The target is Bis(5'-nucleosyl)-tetraphosphatase [asymmetrical] from Amygdalobacter, perhaps shown here as a single domain.

Target sequence: MAREKSCGAIAFTCLNGVRYYVIVQQIDGHHGFPKGHVEGDESEIMTAMREIKEETGLEPKIMHGFRYEDSYLLPNKADTLKQVIYFLAEYSNQILVPQASEIKQIELLPYDEAYQRLEYYSLKRALHLAEHFLQTSK

Starting binder, the first incumbent: NESKIKKLSNEEFEILLSIRDALEKAIIIIKFENSDSDKDAQQLIKELKSISKQIEQIGKKYRNQ

Co-folded model of the target and the binder:
Amino acid sequence: MAREKSCGAIAFTCLNGVRYYVIVQQIDGHHGFPKGHVEGDESEIMTAMREIKEETGLEPKIMHGFRYEDSYLLPNKADTLKQVIYFLAEYSNQILVPQASEIKQIELLPYDEAYQRLEYYSLKRALHLAEHFLQTSK
Amino acid sequence: NESKIKKLSNEEFEILLSIRDALEKAIIIIKFENSDSDKDAQQLIKELKSISKQIEQIGKKYRNQ
Repeated sequence: MAREKSCGAIAFTCLNGVRYYVIVQQIDGHHGFPKGHVEGDESEIMTAMREIKEETGLEPKIMHGFRYEDSYLLPNKADTLKQVIYFLAEYSNQILVPQASEIKQIELLPYDEAYQRLEYYSLKRALHLAEHFLQTSK
Repeated sequence: NESKIKKLSNEEFEILLSIRDALEKAIIIIKFENSDSDKDAQQLIKELKSISKQIEQIGKKYRNQ
């Protein structure tokens, strides 16, 4: 069985007491979090930080204690298991720079708008768990 | 005998989301492995979509916010 692994993060910032999530729209039009394939001997966090920087220009801080995993069979590739890992990361005072080759746009959205923007239920679930984590850890 | 369900906890809402995620993944697999003319496959897809939609409506109605 072939395997593909990607890592990224649910990135957020707080402005005037309101949490905003970084939602990327990919070239295919679907919305999600910044992520990409593991390269070489990278750890999951190394991959997540590299892909976040490449896709959004951000250098956030990974929060301890949050790791969301999704695994599924790729419908268009026989015998391929896809695994995606999302961390949770906070940033401040940084400018978003979309990677034009992969990212159509980037939006900063509060929870309810981010939730509605995400088409895939796995990503809605990841966002829900992240929001709950942030509400209960402080 | 009240039939009204109390508001869902965050954990209960998460469970409903995980079910909808699994249903969406199953629908995608069935669509890719079967012809659009396969009546049994298309009926199953329709039923799974209906279940997912019903779960979504319950989640909206009873979400604990």

Every structure and every binding outcome described here is computed; none has been measured.

## Lys25 to His

Lys25 lies in the binder's first helix. The incumbent has no reliable modelled placement on the target, so we cannot say what this lysine touches. Does the Lys25 to His mutation bring a predicted improvement in binding?

Prediction: No, a regression. The starting design remains the incumbent. His25 has no dependable contacts either, so the model offers no explanation. We can note only that histidine is shorter than lysine and usually carries less positive charge.

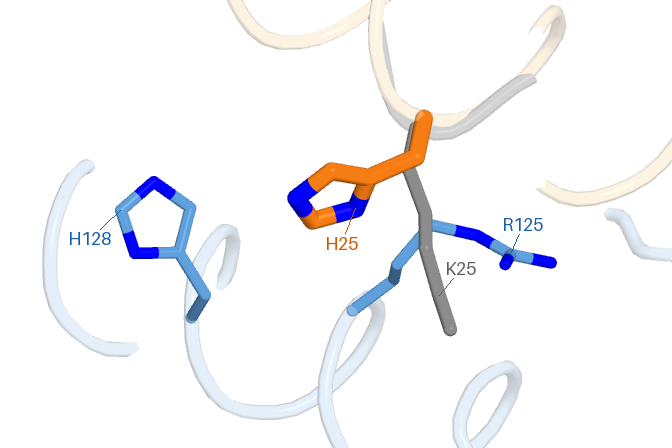
Close-up of Lys25 to His, with the old side chain gray, the new one orange and target residues Arg125 and His128 blue; the old binder is laid onto the new pose. Throughout, dashed lines are the polar contacts of just the one model drawn; some don't hold up in repeat predictions, and the text doesn't count them.

## Phe32 to Met

Phe32 sits near the end of the same helix, again without a reliable contact. Should we expect the Phe32 to Met design to keep, gain or lose binding?

Prediction: Likely to lose binding. The incumbent stays. Methionine is also hydrophobic but lacks the aromatic ring. Whether that matters here is open, because the new residue has no dependable contact to examine.

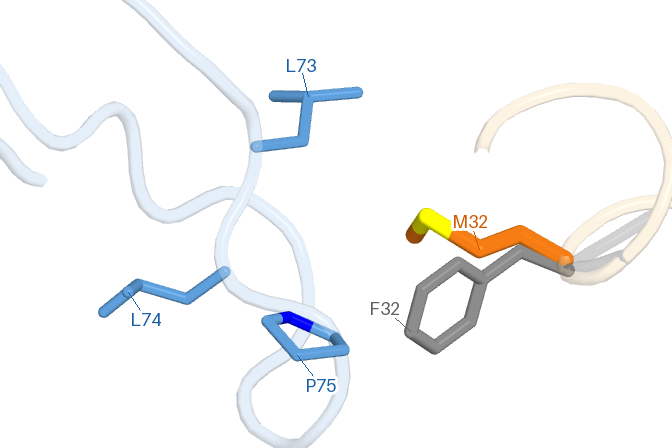
Close-up of Phe32 to Met, with target residues Leu73, Leu74 and Pro75; the old binder is laid onto the new pose.

## Phe13 to Leu with Phe32 to Tyr

Now two first-helix phenylalanines change together, and neither has a trustworthy contact beforehand. How does this design compare with the incumbent in predicted affinity?

Prediction: It falls short, and the incumbent is kept. Neither Leu13 nor Tyr32 gains a reliable contact. The structure gives no reason, and the pair cannot be separated.

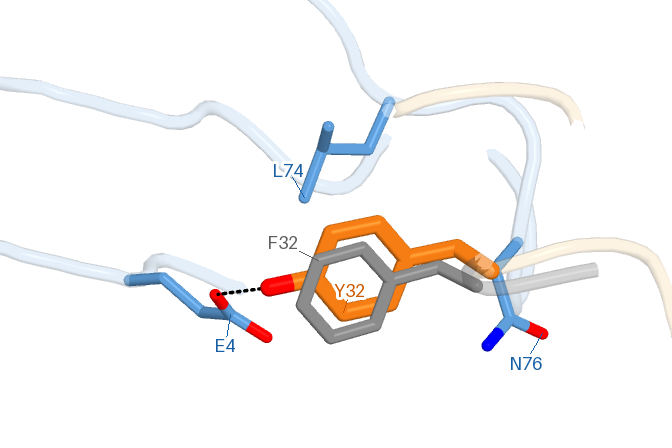
Close-up of Phe32 to Tyr, with target residues Glu4, Leu74 and Asn76; the old binder is laid onto the new pose.

## Glu14 to Ser

Glu14 is in the first half of helix one, its partners unknown. Tell me plainly: is Glu14 to Ser predicted to help or harm binding?

Prediction: Helps, and this design becomes the incumbent. Ser14 now hydrogen-bonds to the target's Arg125 through both its backbone and its side chain. A glutamate could also have paired with an arginine, so charge is a poor explanation; perhaps a shorter side chain suits this spot better.

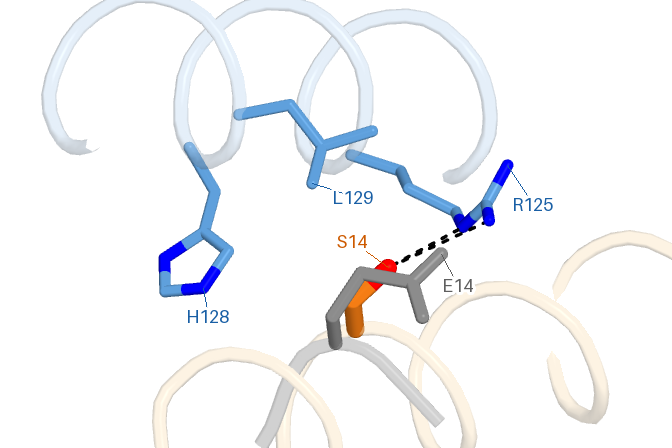
Close-up of Glu14 to Ser, with target residues Arg125, His128 and Leu129.

## Ser14 to Asp, Arg20 to Lys and Glu24 to Tyr

Three first-helix residues change. Ser14 holds Arg125 as just described, Arg20 hydrogen-bonds to the target's Tyr121 and rests against it, and Glu24 also lies against Tyr121. How do these mutations change predicted affinity?

Prediction: They probably leave it about the same, so the incumbent stays. Asp14 forms a salt bridge with Arg125 and touches Leu129. Lys20 still meets Tyr121 but loses the hydrogen bond, while Tyr24 shifts to Tyr120. Gains and losses may cancel, though we cannot assign them shares.

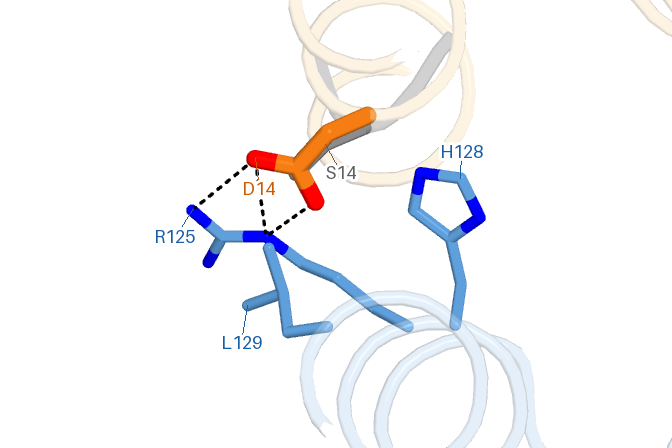
Close-up of Ser14 to Asp, with target residues Arg125, His128 and Leu129.

## Phe13 to Thr

In the incumbent, Phe13 lies against Tyr115 and His128 of the target. Phe13 to Thr: good idea or bad idea for predicted binding?

Prediction: Bad idea; binding drops heavily, and the incumbent stands. Thr13 has no dependable contact. This mutation acts alone, so the loss belongs to it. Threonine is smaller, more polar and not aromatic, and probably cannot replace the phenylalanine's contact surface.

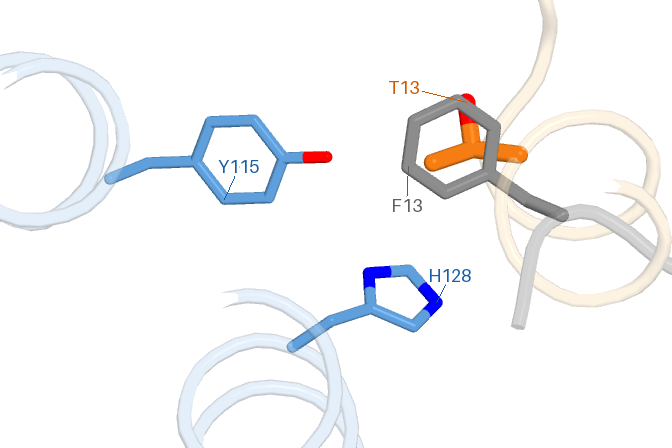
Close-up of Phe13 to Thr, with target residues Tyr115 and His128.

## Asn10 to Ser, Asp21 to Ser and Ile29 to Gln

Asn10, near the start of helix one, hydrogen-bonds to His128 through its backbone and to His132 through its side chain, and touches both. Asp21 lies against Tyr121 and Ser122, close to the target's like-charged Asp70. Ile29 has no steady contact. Does this triple mutation give a predicted improvement?

Prediction: Yes, an improvement, and all three changes are carried forward. Ser10 keeps the backbone bond, and its side chain now bonds to both histidines. Ser21 holds its two neighbors, and Gln29 makes slight contact with Leu73 and Pro75. Elsewhere, Lys25 gains a hydrogen bond to the backbone of Ser71 and Ser14 meets Leu129, while Phe13 loses Tyr115. Removing a negative charge near Asp70 may contribute, but the three are not isolated.

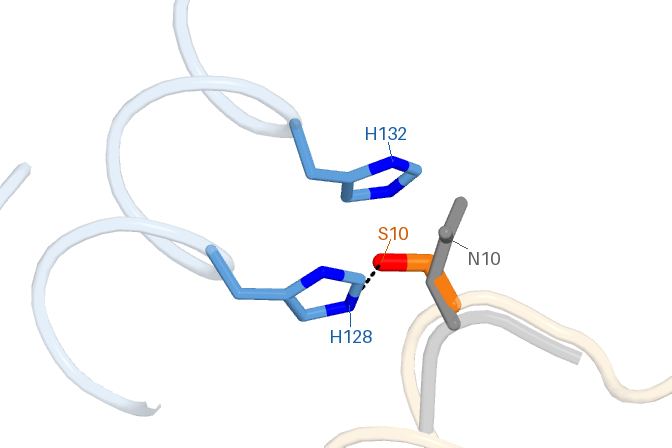
Close-up of Asn10 to Ser, with target residues His128 and His132.

## Ser10 to Tyr, Ser18 to Glu and Phe32 to Arg

Ser10 has the histidine contacts just described. Ser18 rests against Arg125, and Phe32 against Pro75 and Asn76. Is this design expected to keep, gain or lose binding?

Prediction: Likely to lose binding, by a large margin; the incumbent stays. Tyr10 keeps its backbone bond and touches His128, Leu129 and His132, but its side-chain hydrogen bonds vanish. Glu18 gains a salt bridge with Arg125, and Arg32 retains only Pro75. The added salt bridge evidently does not make up for the rest, whichever change costs most.

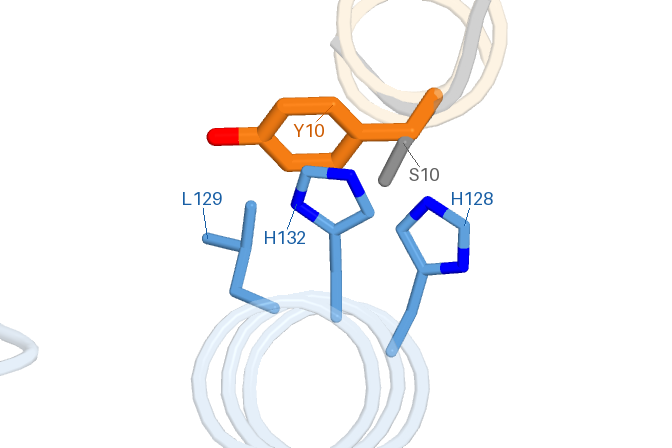
Close-up of Ser10 to Tyr, with target residues His128, Leu129 and His132.

## Ser21 to Thr with Glu24 to Asp

Ser21 lies against Tyr121 and Ser122. Glu24 touches Tyr120 and Tyr121, and its side chain hydrogen-bonds to the backbone of Tyr121. How does this design compare with the incumbent in predicted affinity?

Prediction: It falls far short, and the incumbent holds. Neither new residue has a reliable contact. Aspartate keeps the charge but is shorter than glutamate, so reach may be part of the problem; the threonine could equally be at fault.

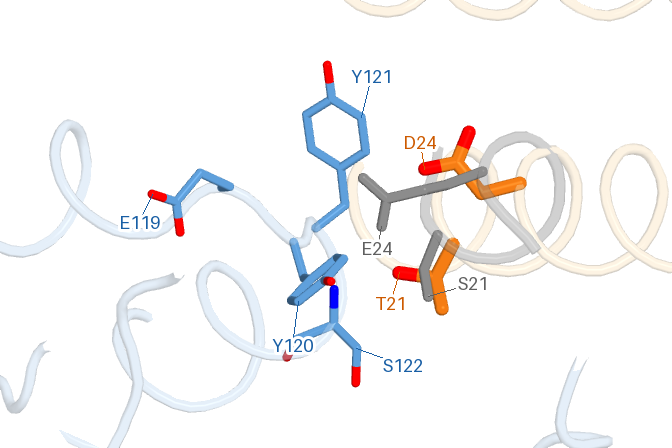
Close-up of Ser21 to Thr and Glu24 to Asp, with target residues Glu119, Tyr120, Tyr121 and Ser122.

## Glu24 to Gln

The same Glu24, with the same contacts, now changes alone. Tell me plainly whether Glu24 to Gln is predicted to help or harm.

Prediction: Harms, and badly; the incumbent is unchanged. Gln24 has no dependable contact. Glutamine nearly matches glutamate in size, so the lost negative charge is the likelier cause, though the contacts do not show how it acts.

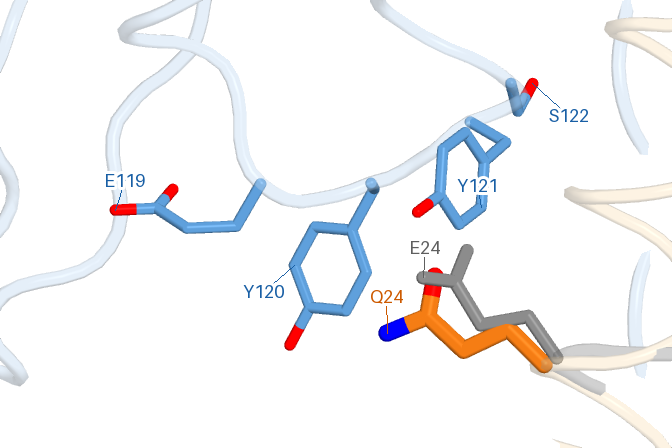
Close-up of Glu24 to Gln, with target residues Glu119, Tyr120, Tyr121 and Ser122; the variant is laid onto the earlier design's pose.

## Phe13 to Leu with Leu17 to Gln

Phe13 touches His128. Leu17, one helical turn later, lies among Tyr115, Lys124, Arg125 and His128. How does this pair change predicted affinity?

Prediction: It probably lowers it, and steeply. The incumbent remains. Both positions lose their reliable contacts. A polar glutamine in place of a hydrophobic leucine is a plausible cause, but the loss of the aromatic ring at 13 is not separated from it.

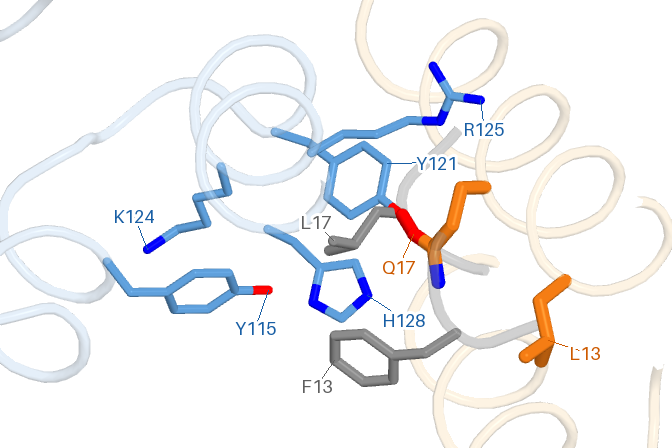
Close-up of Phe13 to Leu and Leu17 to Gln, with target residues Tyr115, Tyr121, Lys124, Arg125 and His128.

## Phe13 to Tyr with Ile28 to Phe

Phe13 still rests against His128, and Ile28, late in helix one, against Pro75. Good idea or bad idea for predicted binding?

Prediction: Bad idea; binding falls sharply, and the incumbent stays. Tyr13 still meets His128, but Phe28 touches Tyr120 instead of Pro75, and Leu17 loses Lys124. The bulkier residue at 28 may disturb the fit, though Tyr13 has not been cleared.

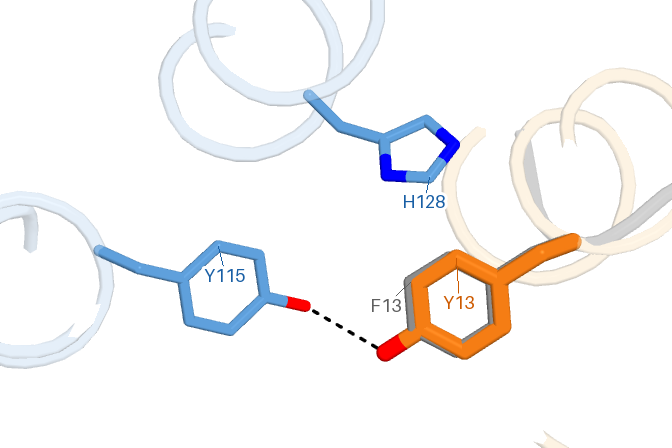
Close-up of Phe13 to Tyr, with target residues Tyr115 and His128.

## Leu17 to Val, Arg20 to Lys and Lys25 to Glu

Leu17 has its four neighbors, and Arg20 its hydrogen bond and contact with Tyr121. Lys25 forms a salt bridge with Asp70, hydrogen-bonds to the backbone of Ser71 and touches Tyr72. Does this design represent a predicted improvement?

Prediction: No, a large regression, so the incumbent is kept. All three positions lose their dependable contacts. Glu25 would place a negative charge where lysine had paired with Asp70, a likely penalty, but its share is unknown.

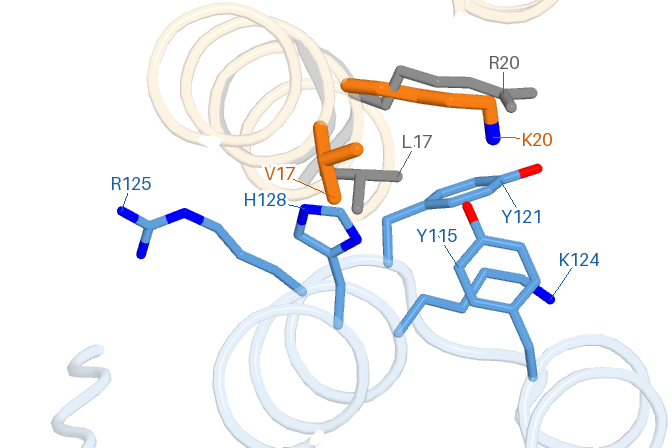
Close-up of Leu17 to Val and Arg20 to Lys, with target residues Tyr115, Tyr121, Lys124, Arg125 and His128; the variant is laid onto the earlier design's pose.

## Ser18 to Ala with Glu24 to Asn

Ser18 rests against Arg125, while Glu24 keeps its contacts with Tyr120 and Tyr121 and its bond to the latter's backbone. Would you expect this design to keep, gain or lose binding?

Prediction: Likely to lose a great deal. The incumbent stays. Neither replacement has a reliable contact. Asparagine is both shorter than glutamate and uncharged, which may hurt, but the alanine changes at the same time.

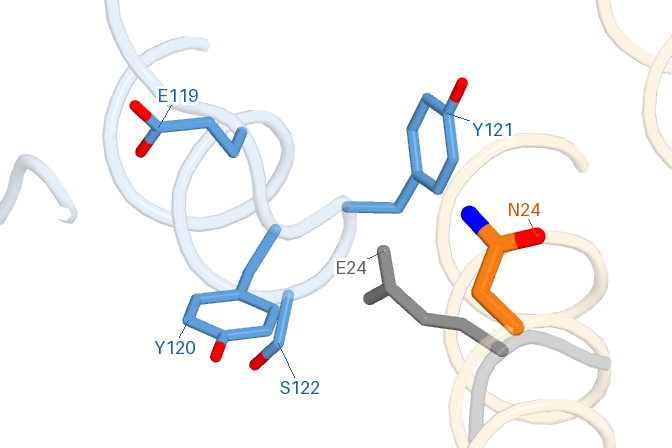
Close-up of Glu24 to Asn, with target residues Glu119, Tyr120, Tyr121 and Ser122; the variant is laid onto the earlier design's pose.

## Arg20 to Ala with Glu24 to Gln

Arg20 hydrogen-bonds to Tyr121 and lies against it; Glu24 has the contacts we know. How does changing both compare with the incumbent in predicted affinity?

Prediction: It outperforms the incumbent by a wide margin and replaces it. Ala20 still touches Tyr121. Gln24 hydrogen-bonds to the backbones of Glu119 and Tyr121 and keeps both tyrosines. Gln29 gains a bond to the backbone of Leu73, and Glu56, in the second helix, now bonds to Tyr115, while Leu17 loses Tyr115 and Lys124. Glu24 to Gln alone was harmful, so its effect depends on residue 20. Perhaps Glu24 had been balancing Arg20's charge, a need that disappears with the arginine.

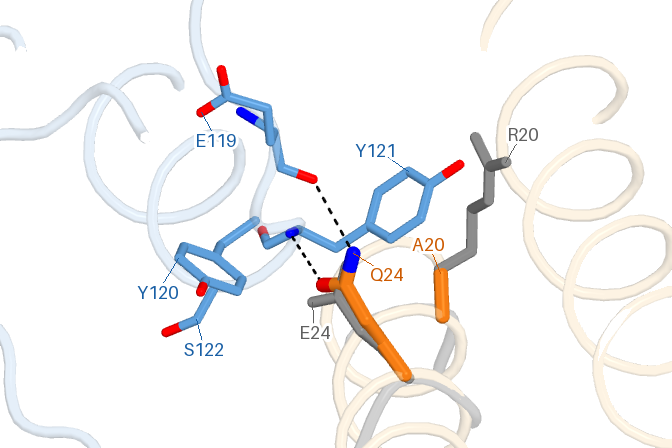
Close-up of Arg20 to Ala and Glu24 to Gln, with target residues Glu119, Tyr120, Tyr121 and Ser122.

## Leu17 to Tyr, Gln29 to Glu and Glu56 to Asp

Leu17 now touches Arg125. Gln29 bonds to the backbone of Leu73 and rests against Pro75. Glu56 hydrogen-bonds to Tyr115 and Tyr121 and forms a salt bridge with Lys124. Tell me plainly: is this triple mutation predicted to help or harm?

Prediction: Harms, severely; the incumbent stays. All three positions lose their reliable contacts. Aspartate keeps Glu56's charge but is shorter, so it may not reach as well. The other two changes could matter just as much.

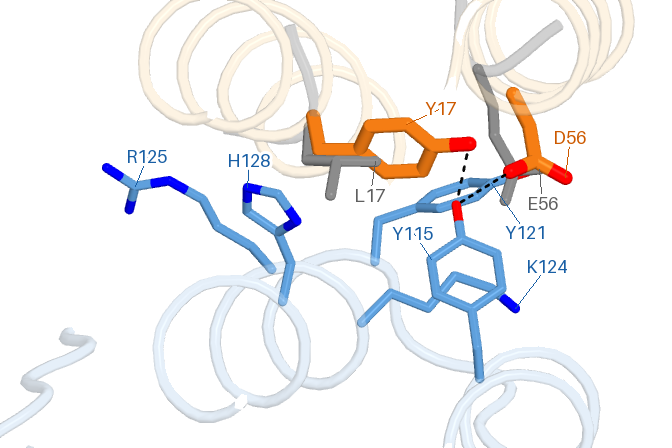
Close-up of Leu17 to Tyr and Glu56 to Asp, with target residues Tyr115, Tyr121, Lys124, Arg125 and His128.

## Phe13 to Ile, Ser14 to Pro and Ala20 to Val

Phe13 touches His128, Ser14 bonds to Arg125 through backbone and side chain and meets Leu129, and Ala20 lies against Tyr121. How does this design change predicted affinity?

Prediction: It probably lowers it greatly, and the incumbent is retained. Ile13 and Val20 keep their neighbors. Pro14 keeps the backbone bond but, having no hydroxyl, loses the side-chain one. Hydrogen bonds from Ser10 to His128, Lys25 to Ser71 and Gln29 to Leu73 also disappear. The lost polar contacts may explain the drop, but no single mutation can be blamed.

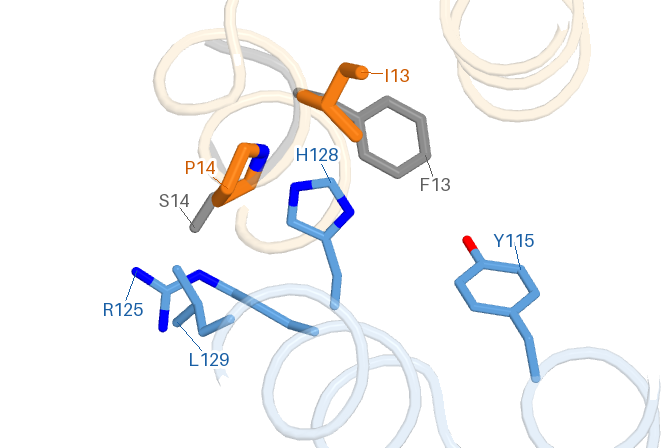
Close-up of Phe13 to Ile and Ser14 to Pro, with target residues Tyr115, Arg125, His128 and Leu129.

## What this target wants from a binder

The overall best is the design with Arg20 to Ala and Glu24 to Gln, which also carries Glu14, Asn10 and Asp21 to Ser and Ile29 to Gln. It is predicted to bind far better than the start.

Final binder: NESKIKKLSSEEFSILLSIASALQKAIIQIKFENSDSDKDAQQLIKELKSISKQIEQIGKKYRNQ

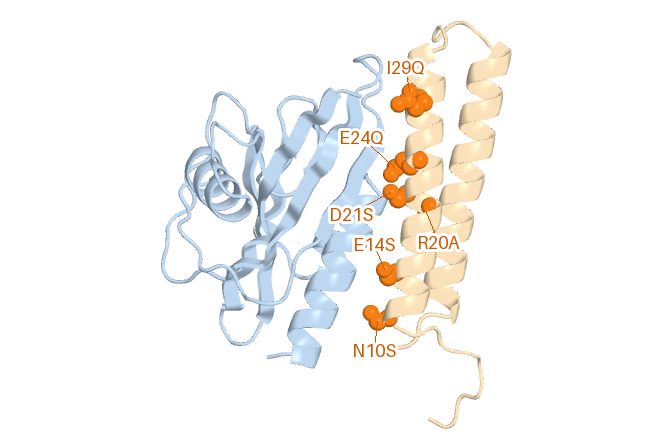
The whole final complex, with the target pale blue, the binder pale orange, and the side chains that differ from the start shown as orange spheres.

The predictions favor a first helix that carries most of the interface. Near its start, they favor small polar serines at 10 and 14, facing His128, His132 and Arg125. Aspartate at 14 held level, but only alongside other changes. Position 13 favors phenylalanine against His128: threonine alone was costly, and leucine, tyrosine and isoleucine appeared only in losing combinations. Leucine is favored at 17, with the same caution about its replacements.

Around Tyr121, positions 20 and 24 are best chosen together: alanine with glutamine is favored, whereas glutamine beside Arg20 is not. Near Asp70, the predictions favor Lys25 and an uncharged Ser21, and advise against adding negative charge. Toward Pro75, they favor Ile28, Gln29 and Phe32; methionine at 32 lost ground by itself. From the second helix, Glu56 suits Lys124 and the nearby tyrosines, though its shorter relative was tested only in company.